The starting design is an antibody Fv set against a carph-isopro domain-containing protein from Hyphomicrobiales.

Target sequence: MSEKTSAEIVIDALGGLTKTAKALSACGKAVAISTVQGWKERGRIPEEYWAPLVVAGKESGVVFTPKDFMSPATAEAFGELPETAA

Starting design: VH: EVQLQQSGPGLVKPSQTLSLTCAISGDSVSNDASLWNWIRQSPSRGLEWLGRTSYDSEWNNDYAVSVKSRITINPDTSKNQFSLQLNSVTPEDTAVYYCARGSLGYDPDGGGEGLDVWGQGTMVTVSS VL: QAVVTQPASVSGSPGQSITISCTGTSSDIGDDNPVSWYQQHPGKAPKLIIYEVSKRPSGISYRFSGSKSGNTASLTISGLQAEDEANYYCSSEGYEISFGGGTKVTVL

Predicted complex (target, then binder):
Amino acid sequence: MSEKTSAEIVIDALGGLTKTAKALSACGKAVAISTVQGWKERGRIPEEYWAPLVVAGKESGVVFTPKDFMSPATAEAFGELPETAA
Amino acid sequence: EVQLQQSGPGLVKPSQTLSLTCAISGDSVSNDASLWNWIRQSPSRGLEWLGRTSYDSEWNNDYAVSVKSRITINPDTSKNQFSLQLNSVTPEDTAVYYCARGSLGYDPDGGGEGLDVWGQGTMVTVSS
Amino acid sequence: QAVVTQPASVSGSPGQSITISCTGTSSDIGDDNPVSWYQQHPGKAPKLIIYEVSKRPSGISYRFSGSKSGNTASLTISGLQAEDEANYYCSSEGYEISFGGGTKVTVL
């Protein structure tokens, strides 16, 4: 229908709702699968989960940056800064 | 209408393996909107979640820390059921065991992660 | 492991409202984790009556309502009826599902 949101892209990169919830829980940020489903449906991931998702991504071979979680407008604003993996 | 029917022996000797099966009708064990759980209930510990299996592109298992070293939950797609094995049982494992479905759907007939369909329960006694 | 606490018993007369508390910590009840409530009559399996803190499954009476404030979730039963006499369990649903110890509701 429409383009994938940032939440959909991140969740798909980690292998779906269940694997995303499991990966976060393995990093010490326990989250219900239904909570991850809510992020996908709203199209955004709350900021408190961004750092845990970067860690979870590394464990799964997926590299996330802060811009991967942002709205397009916010990501565009940060596009004028050096994009260096921390 | 989704229904869960449990089967398995009600008496198990200490140190042996407790094995139970939950047969599903009205849903599929491989339905990626459903989570398939085992719970037990005893007077001393009340309700205790043991673990679950679910399908999301592949099979995923989650086990309670308290039993993680002894528990296995297996789906069986050909029979549309899922099983519980609990190894090295002691009298402290005596309980009524339930299987239950959690739902991930937004649909009003789904329960979120709430356990919206339960099996009838199986009383398992661990005794010599 | 997370421990959630419920009162052992609550009683009320027909037509009254009662409230059952489910208290945990900031890492279970106080986090964004869902909370569910179950009703269990003697000899029967638990029945889901509230999920995601305040939502009712289809077929559950509007007399049952749920809420959460801080580290405490609450189940309220309004218009208490004889058939409401049962045990009620809360659950916190993060990585593991954690059940409260249960509350016996007696209808006087």
């Amino acid at each position: 229908m429409s383009e994938k949101t940032s939440a959909e892209i991140v969740i798909d990169a980690l292998g779906g709702l269940t694997k995303t919830a499991k990966a976060l829980s393995a990093c010490g940020k326990a989250v219900a699968i239904s909570t991850v489903q809510g992020w996908k449906e709203r199209g955004r991931i709350p900021e408190e989960y961004w750092a845990p998702l970067v860690v979870a991504g590394k464990e799964s071979g997926v590299v996330f940056t802060p811009k991967d979680f942002m709205s397009p407008a916010t990501a565009e604003a940060f596009g004028e800064l050096p994009e260096t993996a921390a | 209408e989704v229904q869960l029917q449990q089967s398995g022996p009600g008496l198990v000797k200490p140190s042996q393996t407790l094995s139970l099966t939950c047969a599903i009708s009205g849903d599929s064990v491989s339905n990626d909107a459903s989570l398939w759980n085992w719970i037990r209930q005893s007077p001393s510990r009340g309700l205790e979640w043991l673990g679950r299996t679910s399908y999301d592109s592949e099979w995923n298992n989650d086990y309670a820390v308290s039993v993680k070293s002894r528990i296995t939950i297996n789906p069986d797609t050909s029979k549309n059921q899922f099983s519980l094995q609990l190894n090295s049982v002691t009298p402290e494992d005596t309980a009524v065991y339930y299987c239950a479905r959690g739902s991930l759907g937004y649909d009003p007939d789904g329960g979120g992660e709430g356990l919206d369909v339960w099996g009838q329960g199986t009383m398992v006694t661990v005794s010599s | 492991q997370a421990v959630v606490t419920q009162p052992a018993s609550v009683s009320g007369s027909p037509g009254q409202s009662i409230t059952i508390s489910c208290t945990g910590t900031s890492s279970d009840i106080g986090d964004d984790n869902p909370v569910s409530w179950y009703q269990q009559h003697p000899g029967k399996a638990p029945k889901l009556i509230i999920y995601e803190v305040s939502k009712r499954p289809s077929g559950i009476s509007y007399r049952f309502s749920g809420s959460k404030s801080g580290n405490t979730a609450s189940l309220t039963i309004s218009g208490l009826q004889a058939e409401d006499e049962a045990n009620y369990y809360c659950s916190s649903e993060g990585y593991e599902i954690s059940f409260g110890g249960g509350t016996k509701v007696t209808v006087l």

Binder residues carry H: or L: for the heavy or light chain, target residues have no prefix, and numbering runs sequentially along each chain. All structures and binding effects here are computed, not measured.

The heavy chain meets two helical patches. In CDR-H2, H:D56 hydrogen-bonds to the backbone of L17 and T18, H:E58 forms a salt bridge with K19, and H:N60 rests on T18. H:L35, H:L104 and H:E113 gather around I33 and S34. From the light chain, L:P34 lies against A32 and L:Y95 against S25, while L:D31 and L:D32 sit near the like charge of E48.

## Round 1: H:D56N

What H:D56N does to predicted binding, relative to the starting design, is reduce it. The aspartate bonds to the backbone at L17 and T18, where a helix begins, and the asparagine variant has no reliable pose. A helix start exposes backbone NH groups, so a charged carboxylate probably suits it better than a neutral amide. The starting design remains the working design.

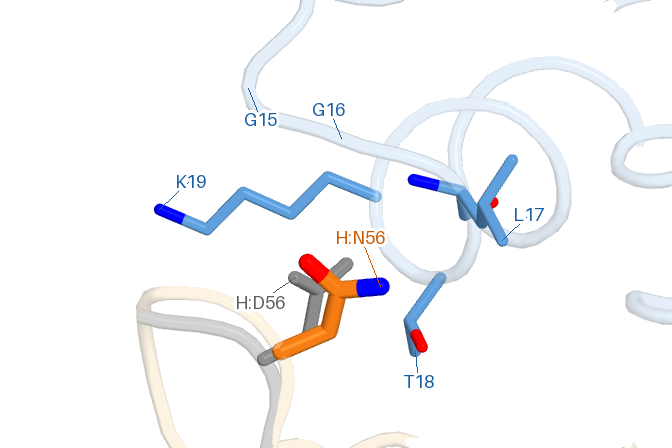
H:D56N laid onto the earlier pose near L17, T18 and K19, with the old side chain gray, the new one orange and target residues blue. Here and below, any dashes link polar atoms that lie close in one sampled model; only those that persist from model to model count as bonds in the text.

## Round 2: L:Y95D

The predicted affinity conferred by L:Y95D trails that of the working design. This CDR-L3 tyrosine lies against S25, and with aspartate the complex cannot be placed with confidence. A short, charged side chain is presumably a poor substitute for the ring's packing surface.

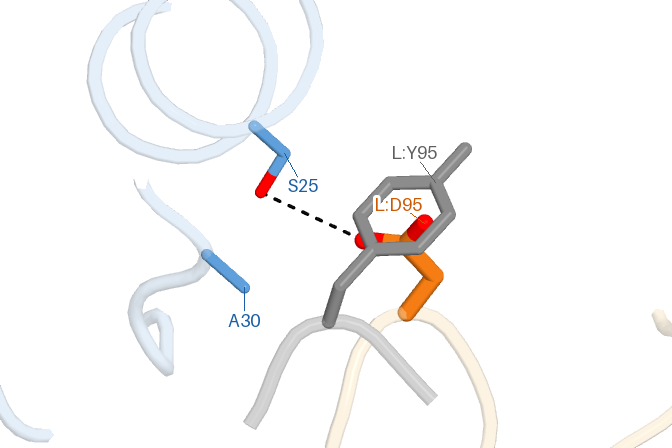
L:Y95D with target residues S25 and A30.

## Round 3: H:A33R/H:L104I

With H:A33R/H:L104I, predicted binding improves. The arginine in CDR-H1, like the alanine before it, makes no lasting contact. In CDR-H3, isoleucine keeps the leucine's packing on I33 and S34 and also reaches Q37, while L:D31 no longer sits close to E48. Better packing and less repulsion could both help, though neither change is tested alone. The pair enters the working design.

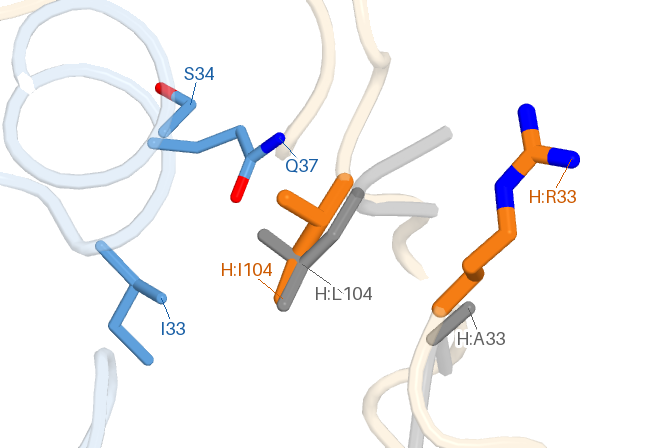
H:L104I and H:A33R with target residues I33, S34 and Q37.

## Round 4: L:G94Y/L:Y95Q

My read of the prediction for L:G94Y/L:Y95Q is a large loss in affinity. In the working design, L:G94 grazes V31 and A32, and L:Y95 now spreads across A21, K22, S25 and I33. No dependable pose emerges for the variant. A ring may not fit where glycine was, and glutamine may cover the tyrosine's patch poorly.

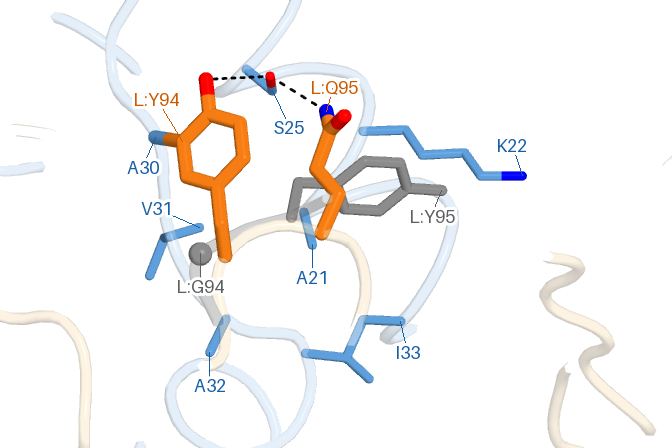
L:Y95Q and L:G94Y with A21, K22, S25 and the target stretch from A30 to I33.

## Round 5: H:R52N/L:G94S

The computed outcome for H:R52N/L:G94S, compared with the working design, is a heavy loss. H:R52 in CDR-H2 only brushes I33, L:G94 is just as marginal, and the variant's placement is uncertain. Such light contacts do not explain the result, although either residue might support the shape of its loop.

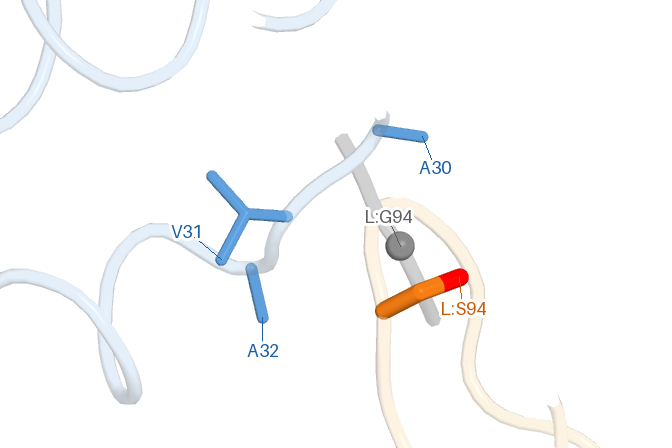
L:G94S with target residues A30, V31 and A32.

## Round 6: H:P108K/L:Y95R

The modelled effect of H:P108K/L:Y95R on binding is a steep reduction. The CDR-H3 proline has a backbone hydrogen bond to R42, and the tyrosine covers its patch around K22. The variant settles into no convincing pose. Both changes bring positive charge toward basic target residues, and losing proline may also loosen the loop.

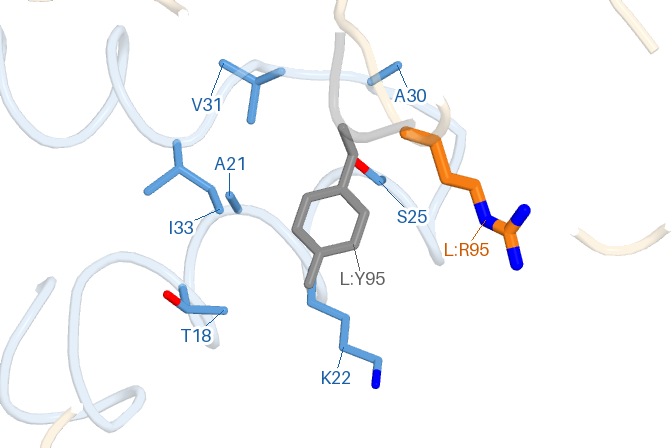
L:Y95R laid onto the earlier pose, near A21, K22, S25 and I33.

## Round 7: H:E113R/L:Y95D

What H:E113R/L:Y95D does to predicted binding is weaken it sharply. The CDR-H3 glutamate hydrogen-bonds to the backbone of I33 and S34, at another helix start, and arginine cannot accept such bonds. The variant has no trustworthy pose, but since L:Y95D is already unfavorable alone, the arginine's share is unclear.

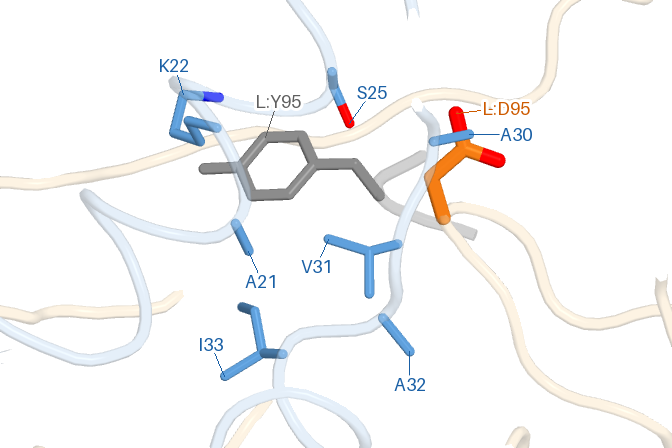
L:Y95D with target residues including A21, K22, S25 and I33.

## Round 8: H:G105L/L:E52Q

The expected affinity of H:G105L/L:E52Q exceeds that of the working design. H:G105 in CDR-H3 skims Q37, whereas the leucine holds no steady contact, and position 52 in CDR-L2 has none before or after. Elsewhere, L:Y95 gains a backbone-to-backbone hydrogen bond with V31. The benefit therefore looks indirect, perhaps a small reseating of the loops, and cannot be assigned to either change. Both are carried forward.

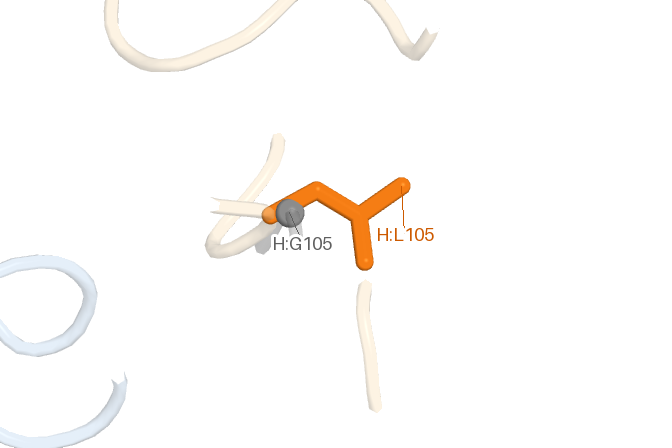
H:G105L, with no target residue close enough to be drawn.

## Round 9: H:N60F

With H:N60F, predicted binding improves greatly. Asparagine packs only on T18, while phenylalanine spans T18 and K19. The ring probably offers a broad nonpolar face to the threonine methyl and the lysine's hydrocarbon stem. H:E113 also picks up a backbone bond to S34, although H:D56 loses its bond to L17 and L:D31 is again near E48. The phenylalanine joins the working design.

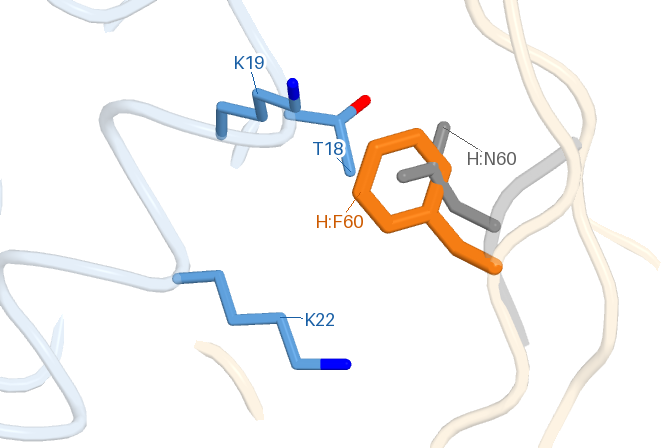
H:N60F with target residues T18, K19 and K22.

## Round 10: H:F60L/L:Y95Q

I read the prediction for H:F60L/L:Y95Q as a major loss in affinity. The changes remove the ring on T18 and K19 together with the ring on A21, K22, S25 and I33, and the resulting pose is unreliable. Leucine is still hydrophobic, but the glutamine alongside it keeps us from judging whether that is enough.

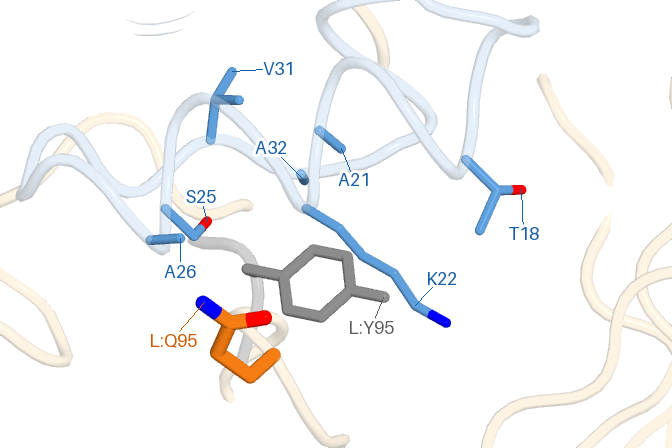
L:Y95Q with target residues including A21, K22, S25 and V31.

## Round 11: H:E58D/L:Y95S

Against the working design, the computed outcome for H:E58D/L:Y95S is a large loss. Aspartate, one carbon shorter than glutamate, no longer makes the salt bridge to K19. Serine only grazes S25, A30 and V31, in place of the tyrosine's broad packing and backbone bond. H:L35 also leaves I33, and new contacts from H:F60 and H:N61 to K22 evidently do not compensate. Both replacements seem too short for the job.

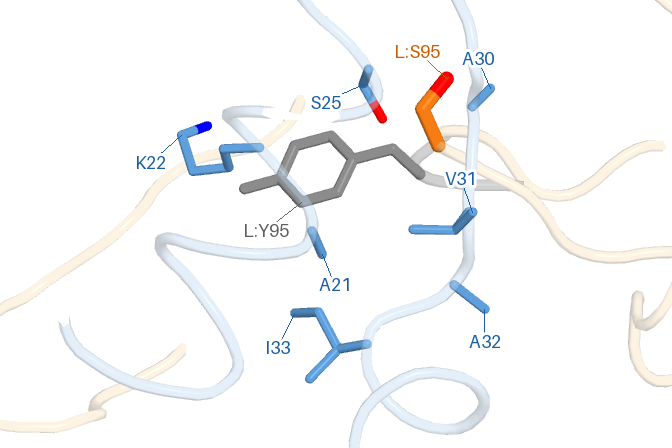
L:Y95S with target residues including S25, A30 and V31.

## Round 12: H:F60Y/L:N33Y

The predicted effect of H:F60Y/L:N33Y is a marked drop in binding. One change adds a hydroxyl to the ring on T18 and K19, and the other puts a large ring in CDR-L1 where asparagine just reaches A30. Either could crowd the interface, but without a credible pose I cannot say which.

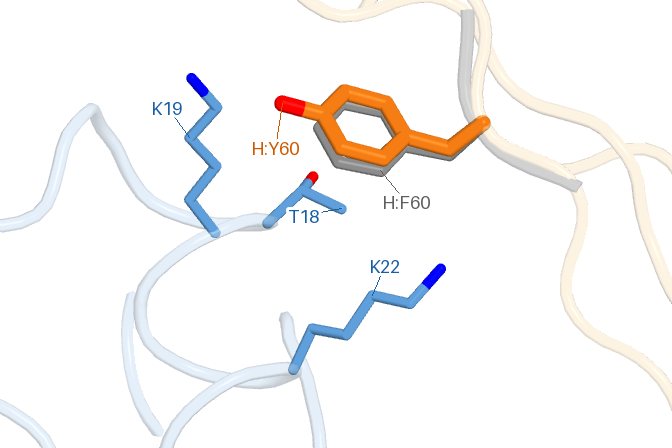
H:F60Y laid onto the earlier pose, near T18, K19 and K22.

## Round 13: H:D56M/L:G94Q

What H:D56M/L:G94Q does to modelled binding is cut it severely. H:D56 now packs on T18 and bonds to both its backbone and its side chain, and methionine cannot supply comparable hydrogen bonds. Glutamine adds bulk where glycine skirts A30, V31 and A32. The variant's position is unresolved, but the result fits a preference for aspartate and glycine at these sites.

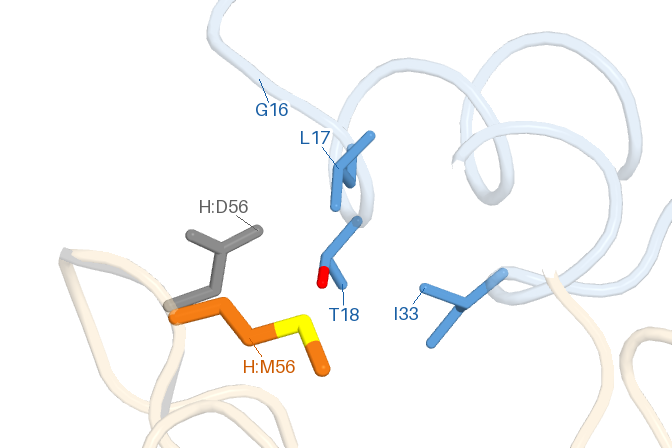
H:D56M laid onto the earlier pose, near G16, L17, T18 and I33.

## Round 14: H:F60H/H:I104L

The predicted affinity of H:F60H/H:I104L falls far short of the working design's. Histidine still packs on T18 and K19, and leucine touches I33 and S34 where isoleucine now touches only I33. The contacts thus do not explain the drop. The smaller, more polar ring may pack less well, or isoleucine's branching may matter to the loop.

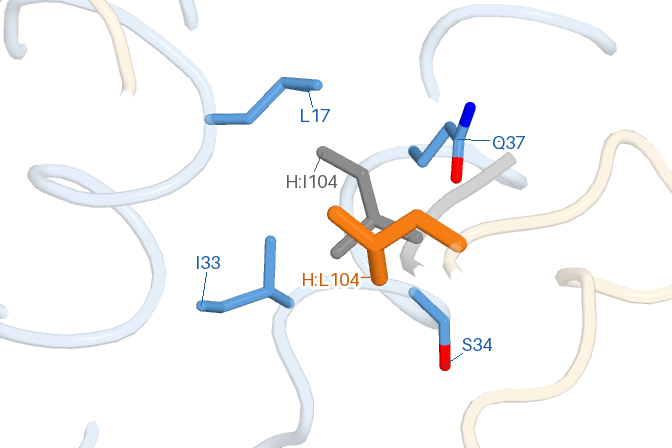
H:I104L with target residues L17, I33, S34 and Q37.

## Round 15: H:F60S/H:I104V

With H:F60S/H:I104V, predicted binding worsens greatly. Serine removes the ring from T18 and K19, valine trims a carbon from the side chain on I33, and no firm pose is found. Lost nonpolar surface is a plausible cause, though the two effects cannot be separated.

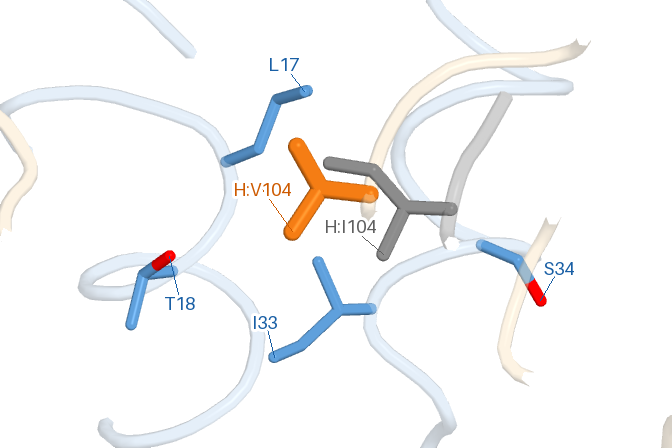
H:I104V with target residues L17, T18, I33 and S34.

## What the target wants

The best design is the one from round 9, carrying H:A33R/H:N60F/H:L104I/H:G105L/L:E52Q. It is predicted to bind far better than the start, with moderate confidence in the modelled interface.

Final design: VH: EVQLQQSGPGLVKPSQTLSLTCAISGDSVSNDRSLWNWIRQSPSRGLEWLGRTSYDSEWFNDYAVSVKSRITINPDTSKNQFSLQLNSVTPEDTAVYYCARGSILYDPDGGGEGLDVWGQGTMVTVSS VL: QAVVTQPASVSGSPGQSITISCTGTSSDIGDDNPVSWYQQHPGKAPKLIIYQVSKRPSGISYRFSGSKSGNTASLTISGLQAEDEANYYCSSEGYEISFGGGTKVTVL

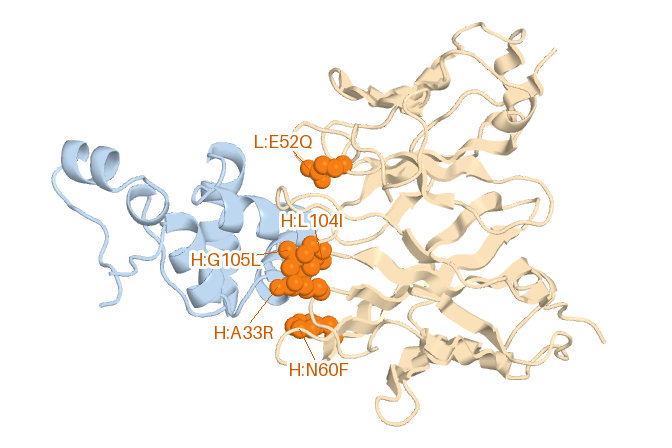
The whole final complex, with the target pale blue, the binder pale orange and side chains that differ from the start as orange spheres.

The predictions favor two aromatic rings: H:F60 over T18 and K19, the only gain traced to a single change, and L:Y95 across A21, K22, S25 and I33. They also favor carboxylates at the helix starts, with H:D56 at T18 and, less directly tested, H:E113 at S34. H:E58 has the length to reach K19, and framework H:D62 pairs with K22. Nonpolar H:L35 and H:I104 cover I33, and L:P34 covers A32.

The predictions disfavor replacing either ring, neutralizing H:D56, shortening H:E58 or adding a side chain at L:G94, though much of that evidence comes from paired changes. L:D31 and L:D32 remain near the like charge of E48. Relieving that is untested, and any replacement for L:D32 would need to preserve its packing on Y49 and its backbone bond to T35.